Shaping a minibinder against a phage tail protein

A phenylalanine, set in a strand and touched by both a strand and a helix of the starting binder, is the landmark of this site. The target is a phage tail protein from Gammaproteobacteria, possibly just one domain of it, and the binder has 64 residues. All structures and binding effects here are computed, not measured, and may be mistaken.

Target sequence: MTISIPLAQALLQQVKGALDGGFIYIYAGPVPATADTALDMAGAHTQVAKLEVAGQGLTFAAPVGNVLPKNPSEDWQGLIAFDGANAAASNLSPSFYRFCAAGDDGRGATTGIRLQGTAGGPASNAAVLFSSDTVVANGTNSTGISIFNVVADQAS

Starting design: DDDDEEERALAAYLGITEAEAERDWVANPVGADAHQGGSPEERAEARRKFRRFVELRDRRRAAQ

Structure prediction before any mutation:
């Protein structure tokens, strides 16, 4: 099934409206079955980074065709800082991300609108590839994403 | 040199900015699932280009 561009635009405007001002959180640990699933921050999951725009939430630009793109004027970046299970580890392997609406830190069972995708090292098949299998938190290390698209009309 | 030109071309293809290329870790949504789009072949090509970009970037940084 496919959708028309006007319908794709309407859907993407809803996604933009819900997620603008939110954040991307990058995690290590078992990939949750769904974006609705609560994380186990005491036993299994660690936040590795929170991507933001100089302390402010992330925004999308207006949809183009069936694509909702990252606002190209924004620099989505964050400090590598471990919080949760294994926070004292010397390094961790990112395994998934959640893009969460403002007010949602991505840790509880569904309380808002989220996207979730996999993360992994450069040889993995993850949705977001990191330049190394592991990351290190040392007080100054950072990461960031230059492009990010939400595409309407992709069959599940 | 030729490696630097290739690295810049790969970064441009991948949408990686100069500032991002100099971060401690680069993260890039090249793996396609529903929210990135593209055919399986296009996504596989993007993954190959990302691995090559990482190789050249690491080589450049080690050479200082």
């Amino acid at each position: 099934m496919t959708i028309s561009i006007p319908l794709a635009q309407a859907l993407l405007q809803q996604v933009k409206g819900a997620l603008d001002g939110g954040f991307i959180y990058i995690y290590a640990g078992p990939v949750p079955a769904t974006a609705d699933t609560a994380l186990d921050m005491a036993g299994a999951h660690t936040q590795v980074a929170k991507l933001e725009v100089a302390g402010q939430g992330l925004t999308f630009a207006a949809p183009v065709g069936n694509v909702l793109p990252k606002n190209p004027s924004e620099d989505w970046q964050g400090l590598i800082a471990f919080d949760g299970a294994n926070a004292a580890a010397s390094n961790l392997s990112p395994s998934f991300y959640r893009f969460c609406a403002a007010g949602d830190d991505g840790r509880g069972a569904t309380t808002g609108i989220r996207l979730q995708g996999t993360a992994g090292g450069p040889a993995s098949n993850a949705a977001v590839l990191f330049s190394s299998d592991t990351v290190v938190a040392n007080g100054t290390n950072s990461t960031g994403i230059s492009i990010f698209n939400v595409v309407a009309d992709q069959a599940s | 040199d030729d490696d630097d030109e290739e690295e810049r071309a790969l970064a441009a293809y991948l949408g990686i900015t100069e500032a991002e290329a100099e971060r401690d870790w680069v993260a890039n949504p090249v793996g396609a699932d529903a929210h990135q789009g593209g055919s399986p072949e296009e996504r596989a090509e993007a993954r190959r280009k990302f691995r090559r970009f990482v190789e050249l970037r690491d080589r450049r940084r080690a050479a200082q």

Binder residues 25 to 29 form a strand that pairs with the target's backbone, around S131 on one side and S142 on the other. The binder's second and third helices and its loops add side-chain contacts. Each swap alters the binder and is judged against the working design, the best one so far.

1. Would D24E, in the loop before the binder's strand, tighten or loosen the predicted grip? Result: Neither, likely. Aspartate rests against target N141 and hydrogen-bonds to the backbone of S142. The longer glutamate keeps only the N141 contact, so that bond seems dispensable. D24 stays.

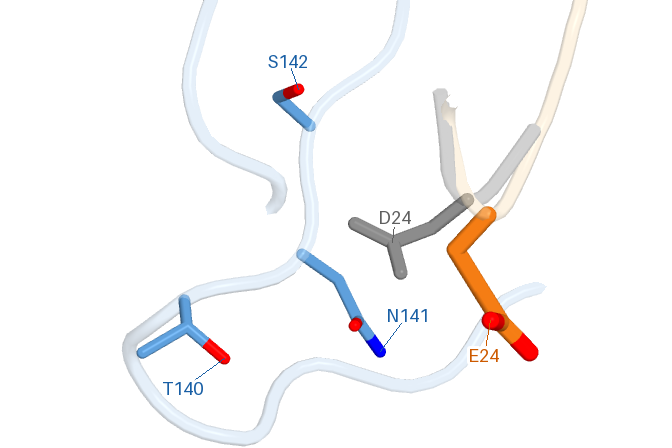
D24E beside target T140, N141 and S142, with the old side chain gray, the new one orange and target residues blue. In every panel, a dashed line is a polar contact in that particular model; the text goes by what most predictions agree on, which may be fewer bonds.

2. Is the target predicted to be held more firmly with R51K, in the third helix? Result: No, just as firmly. Arginine lies against target P122 and A123, while lysine, also long and positive, reaches only A123. Touching P122 from here appears to add little. R51 stays.

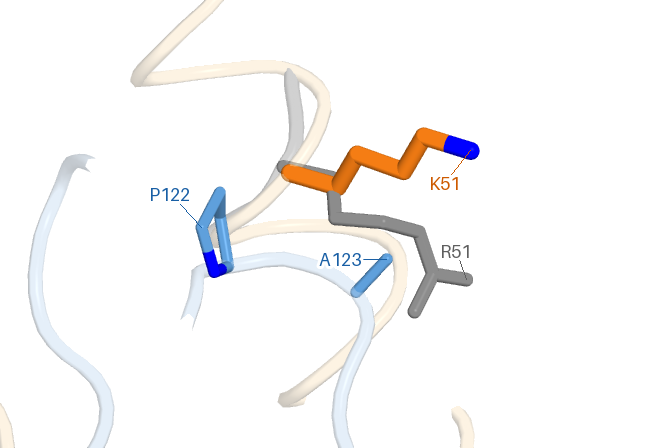
R51K beside target P122 and A123.

3. Does H35T, in the loop after the strand, improve modelled binding? Result: No; it is neither better nor worse. Histidine hydrogen-bonds to target Y97, leans on F148 and pairs with the V151 backbone. The smaller threonine merely grazes N149 to V151. The lost contacts do not explain the tie, and H35 stays.

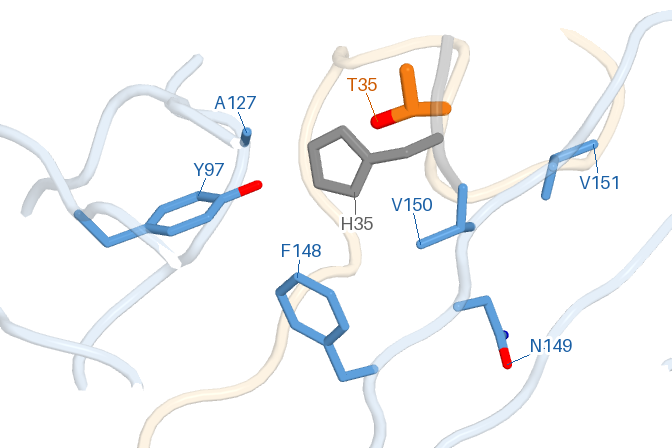
H35T near target Y97, F148, N149, V150 and V151.

4. Would A34V, in the same loop, strengthen or weaken the computed hold? Result: Probably neither. Alanine only brushes target V151, and valine finds no lasting partner, so its extra hydrophobic surface seems to go unused. A34 stays.

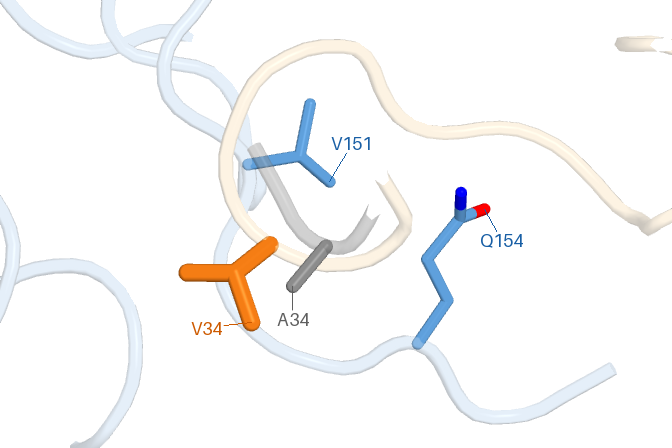
A34V near target V151 and Q154.

5. Does D24S leave the target more firmly bound in the prediction? Result: No, about as firmly. Serine still touches target N141 and hydrogen-bonds to it instead of to the S142 backbone. This loop position apparently needs no negative charge. D24 stays.

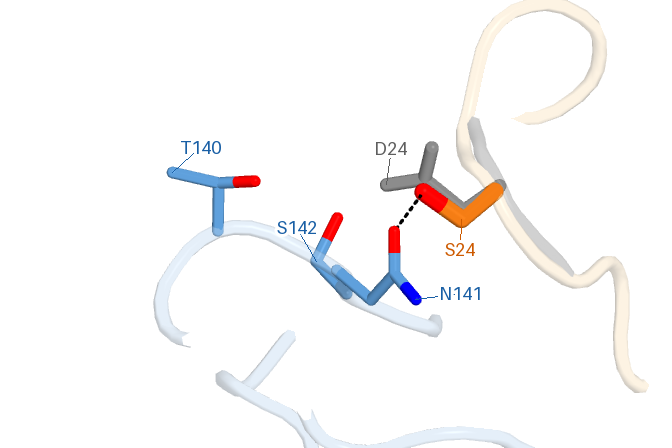
D24S beside target T140, N141 and S142.

6. Is D24L an improvement in predicted binding? Result: No, a regression. With leucine the complex has no reliable placement. Aspartate, glutamate and serine are all tolerated beside target N141, which suggests this spot prefers a polar side chain to a greasy one. D24 stays.

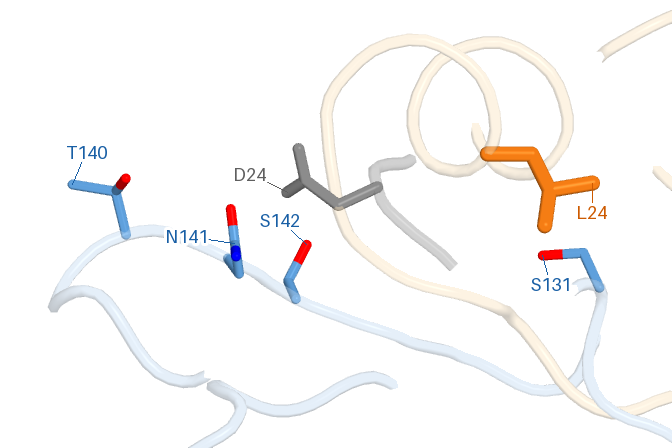
D24L laid onto the earlier design's pose, near target S131, T140, N141 and S142.

7. Would R47E, in the third helix, tighten or loosen the modelled grip? Result: Loosen it. Arginine lies against target L129, and in some variants hydrogen-bonds to the loop around N125. With glutamate, the binder's position becomes uncertain. A shorter, negative side chain is plausibly a poor partner for that loop's backbone oxygens. R47 stays.

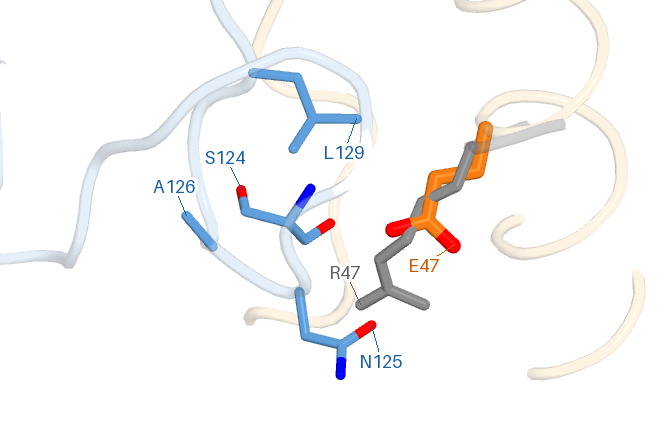
R47E near target S124, N125, A126 and L129.

8. Should we expect a firmer hold from L14A, in the first helix? Result: No, much the same. Leucine just skims target I147, and alanine skims S146 and I147. Bulk seems to matter little at this edge of the interface. L14 stays.

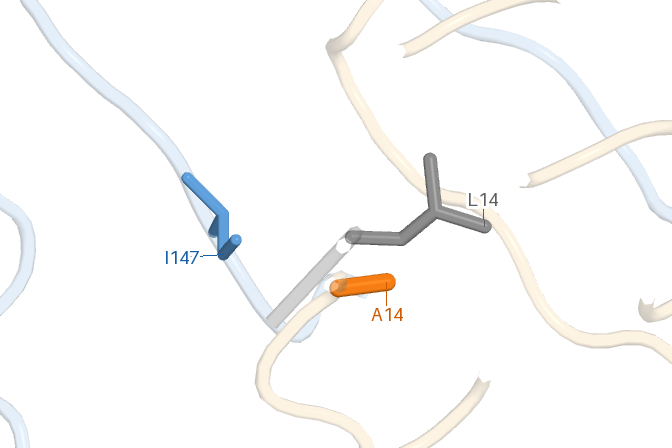
L14A near target I147.

9. Does F50H, in the third helix, improve computed binding? Result: No, a large regression. Phenylalanine nestles against target P122, L129, F130 and S131, a mostly hydrophobic patch. Histidine yields no dependable complex, probably because its smaller, polar ring covers that patch poorly. F50 stays.

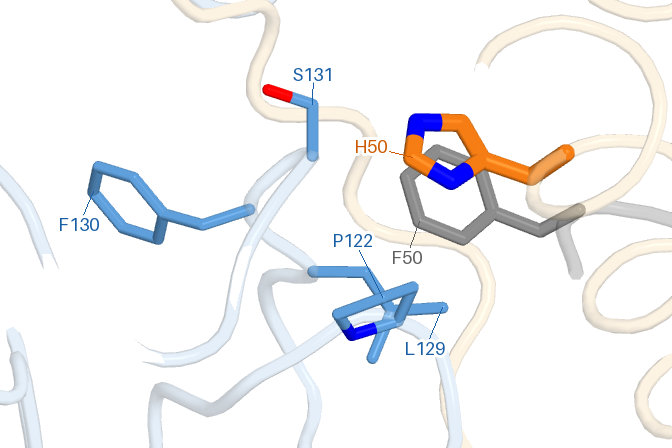
F50H beside target P122, L129, F130 and S131.

10. Would E20Q, in the second helix, tighten or loosen the predicted grip? Result: Tighten it. Glutamate touches target I145 and hydrogen-bonds to S146. Glutamine gives up the S146 bonds but bonds to D75 and the backbones of W76 and I145, and also touches G144. An amide can donate hydrogen bonds where a carboxylate cannot, and it likely avoids repulsion from D75. E20Q enters the working design.

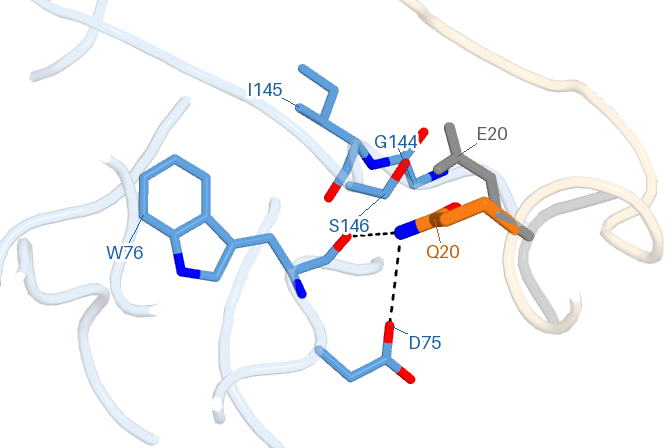
E20Q among target D75, W76, G144, I145 and S146.

11. Is the target expected to be held more firmly with F50D? Result: No, far less firmly. The ring's contacts with target P122, L129, F130 and S131 give way to an unresolved binding arrangement. As with histidine, the likely cause is lost hydrophobic cover, here with a charge that would be costly to bury. F50 stays.

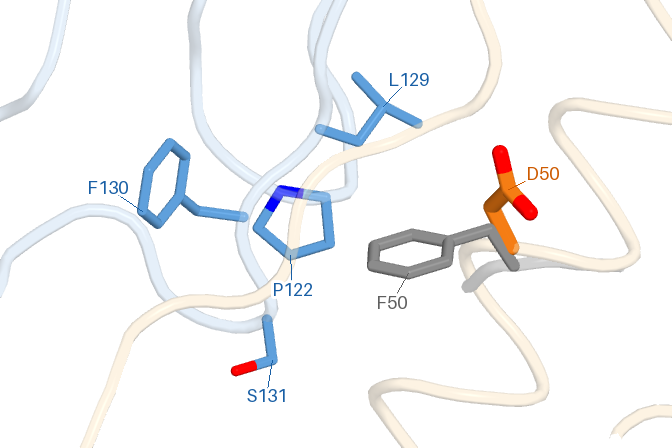
F50D laid onto the earlier design's pose, near target P122, L129, F130 and S131.

12. Does V54G, a helical turn further along, improve modelled binding? Result: No, a large regression. Valine rests on target S131, and with glycine no trustworthy complex emerges. That modest contact hardly explains so large a drop; glycine may also destabilize the helix carrying binder F50. V54 stays.

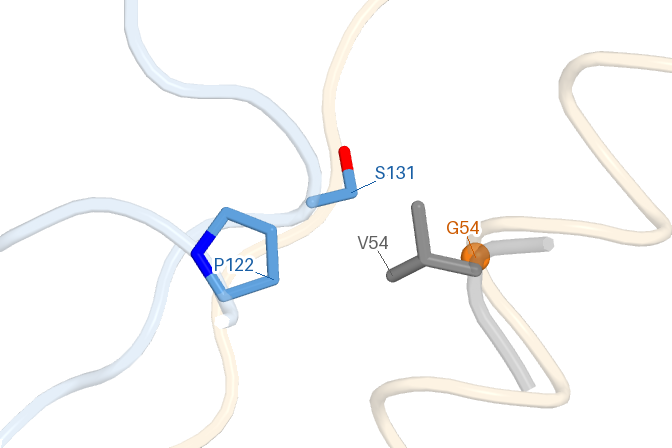
V54G near target P122 and S131.

13. Would Q20N strengthen or weaken the computed hold? Result: Strengthen it. The shorter asparagine drops glutamine's bonds to target D75 and W76, stays against G144 and hydrogen-bonds to S146. The D75 bond is evidently optional. Both amides outdo glutamate, so shedding the charge may be what counts, though the contacts do not show why asparagine does better. Q20N enters the working design.

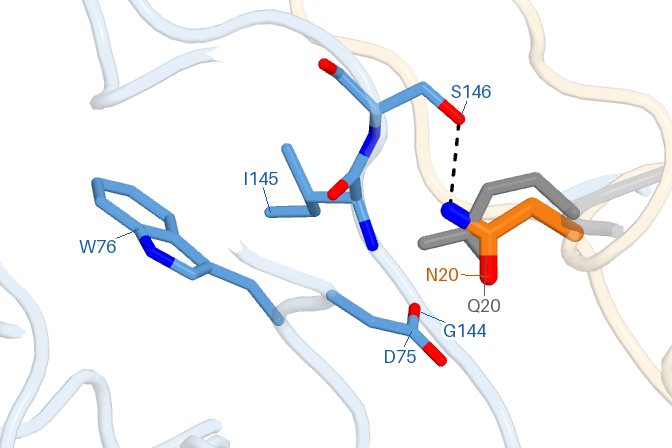
Q20N near target D75, W76, G144, I145 and S146.

14. Does A27I, in the middle of the strand, leave the target more firmly bound in the prediction? Result: No, less firmly. Alanine fits against target F130 and I145 while its backbone pairs with G144. With isoleucine the binder shifts: the residue pairs with L129 and touches I147 instead, and binder T17 loses hold of target S146. The space seems too tight for a bulky, branched side chain. A27 stays.

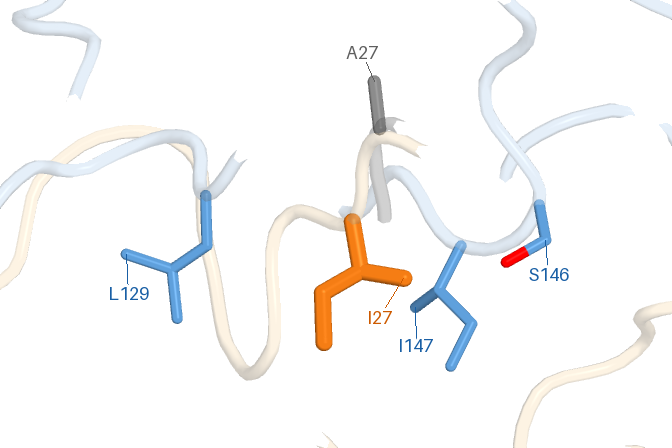
A27I near target L129, S146 and I147, with the old binder laid onto the new pose.

15. Is W25Y, at the start of the strand, an improvement in predicted binding? Result: Yes, an improvement. Tyrosine keeps tryptophan's contacts with target I80, S132, V135 and N141, and its backbone bonds to S142 and T143. Its side chain hydrogen-bonds to the backbone of V136 rather than T134. A slimmer ring with a hydroxyl tip may suit this partly hydrophobic, partly polar pocket better. W25Y enters the working design.

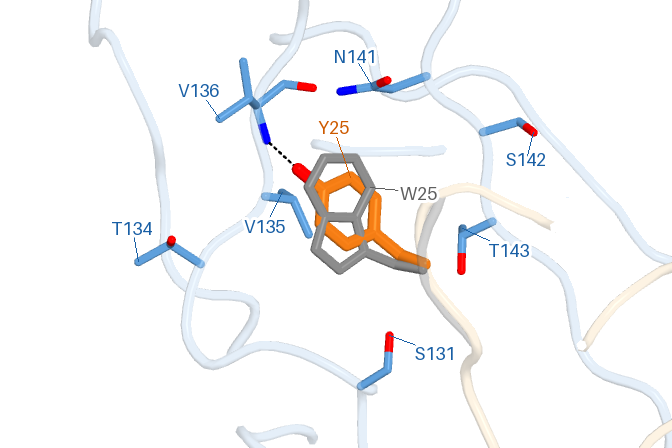
W25Y among target T134, V135, V136, N141, S142 and T143.

16. Would R23W, in the loop before the strand, tighten or loosen the modelled grip? Result: Loosen it greatly. Arginine forms a salt bridge with target D75 and lies along Q77, S142 and T143. Tryptophan hydrogen-bonds to Q77 and spreads over T143 to S146, but the salt bridge goes, as do binder T17's contacts with target S146. The new packing apparently cannot repay those losses. R23 stays.

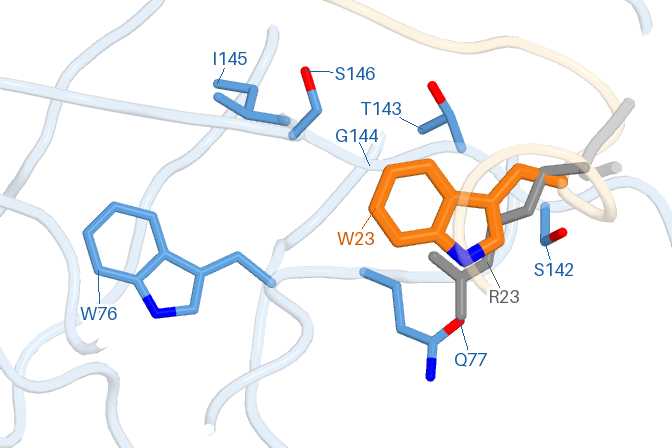
R23W beside target Q77 and the stretch from S142 to S146.

17. Should we expect a firmer hold from H35N? Result: No, just as firm. Histidine contacts target Y97 and F148 and pairs with the backbone at V150 and V151, whereas asparagine scarcely reaches N149. Together with the threonine result, this suggests that these loop contacts contribute little. H35 stays.

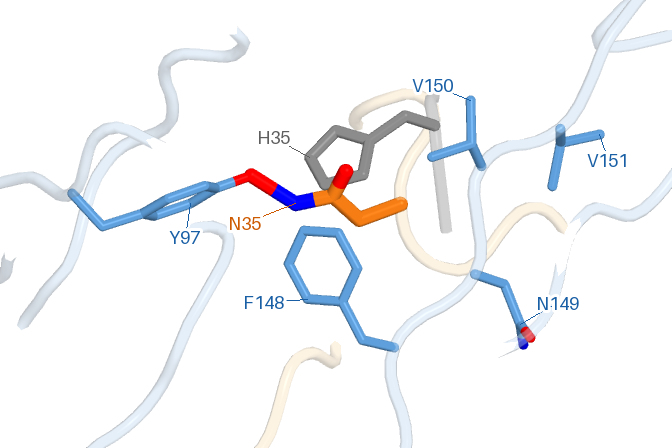
H35N near target Y97, F148, N149, V150 and V151.

18. Does Y25I improve computed binding? Result: No, a regression. Isoleucine keeps the backbone bonds and the contacts with target I80 and V135, and adds packing on F130 and T143. It loses S132, N141 and the hydrogen bond to V136. Tryptophan and tyrosine both offer a ring and a hydrogen-bond donor, and the pocket seems to reward that combination. Y25 stays.

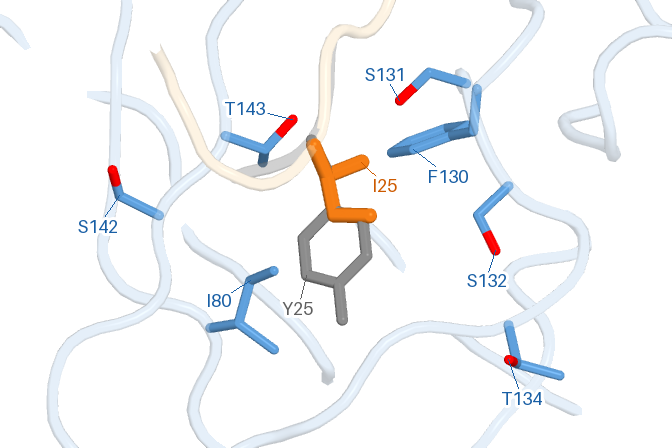
Y25I among target I80, F130, S132, S142 and T143.

The best design overall is the starting binder with E20N+W25Y, reached by way of glutamine at position 20. It is predicted to bind far better than the start, and its interface is modelled with confidence.

Final design: DDDDEEERALAAYLGITEANAERDYVANPVGADAHQGGSPEERAEARRKFRRFVELRDRRRAAQ

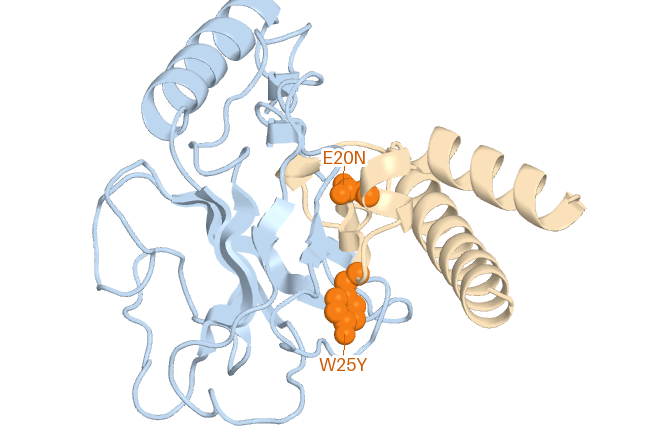
The whole final complex, with the target pale blue, the binder pale orange and the side chains that differ from the start as orange spheres.

For this target, the predictions favor a binder strand paired with the backbone on both sides. That strand does best with tyrosine at 25, reaching toward target V136, and a small alanine at 27 against target F130. They favor a neutral amide at binder position 20, preferably asparagine, and arginine at 23 to meet target D75. In the binder's third helix, they favor phenylalanine at 50 on the hydrophobic patch, flanked by arginine at 47 and valine at 54.

Binder position 24 accepts several polar side chains, and 14, 34, 35 and 51 tolerate the swaps tried. The predictions argue against a polar or charged residue at 50, glycine at 54, an acid at 20 or 47, tryptophan at 23, leucine at 24, and isoleucine at 25 or 27.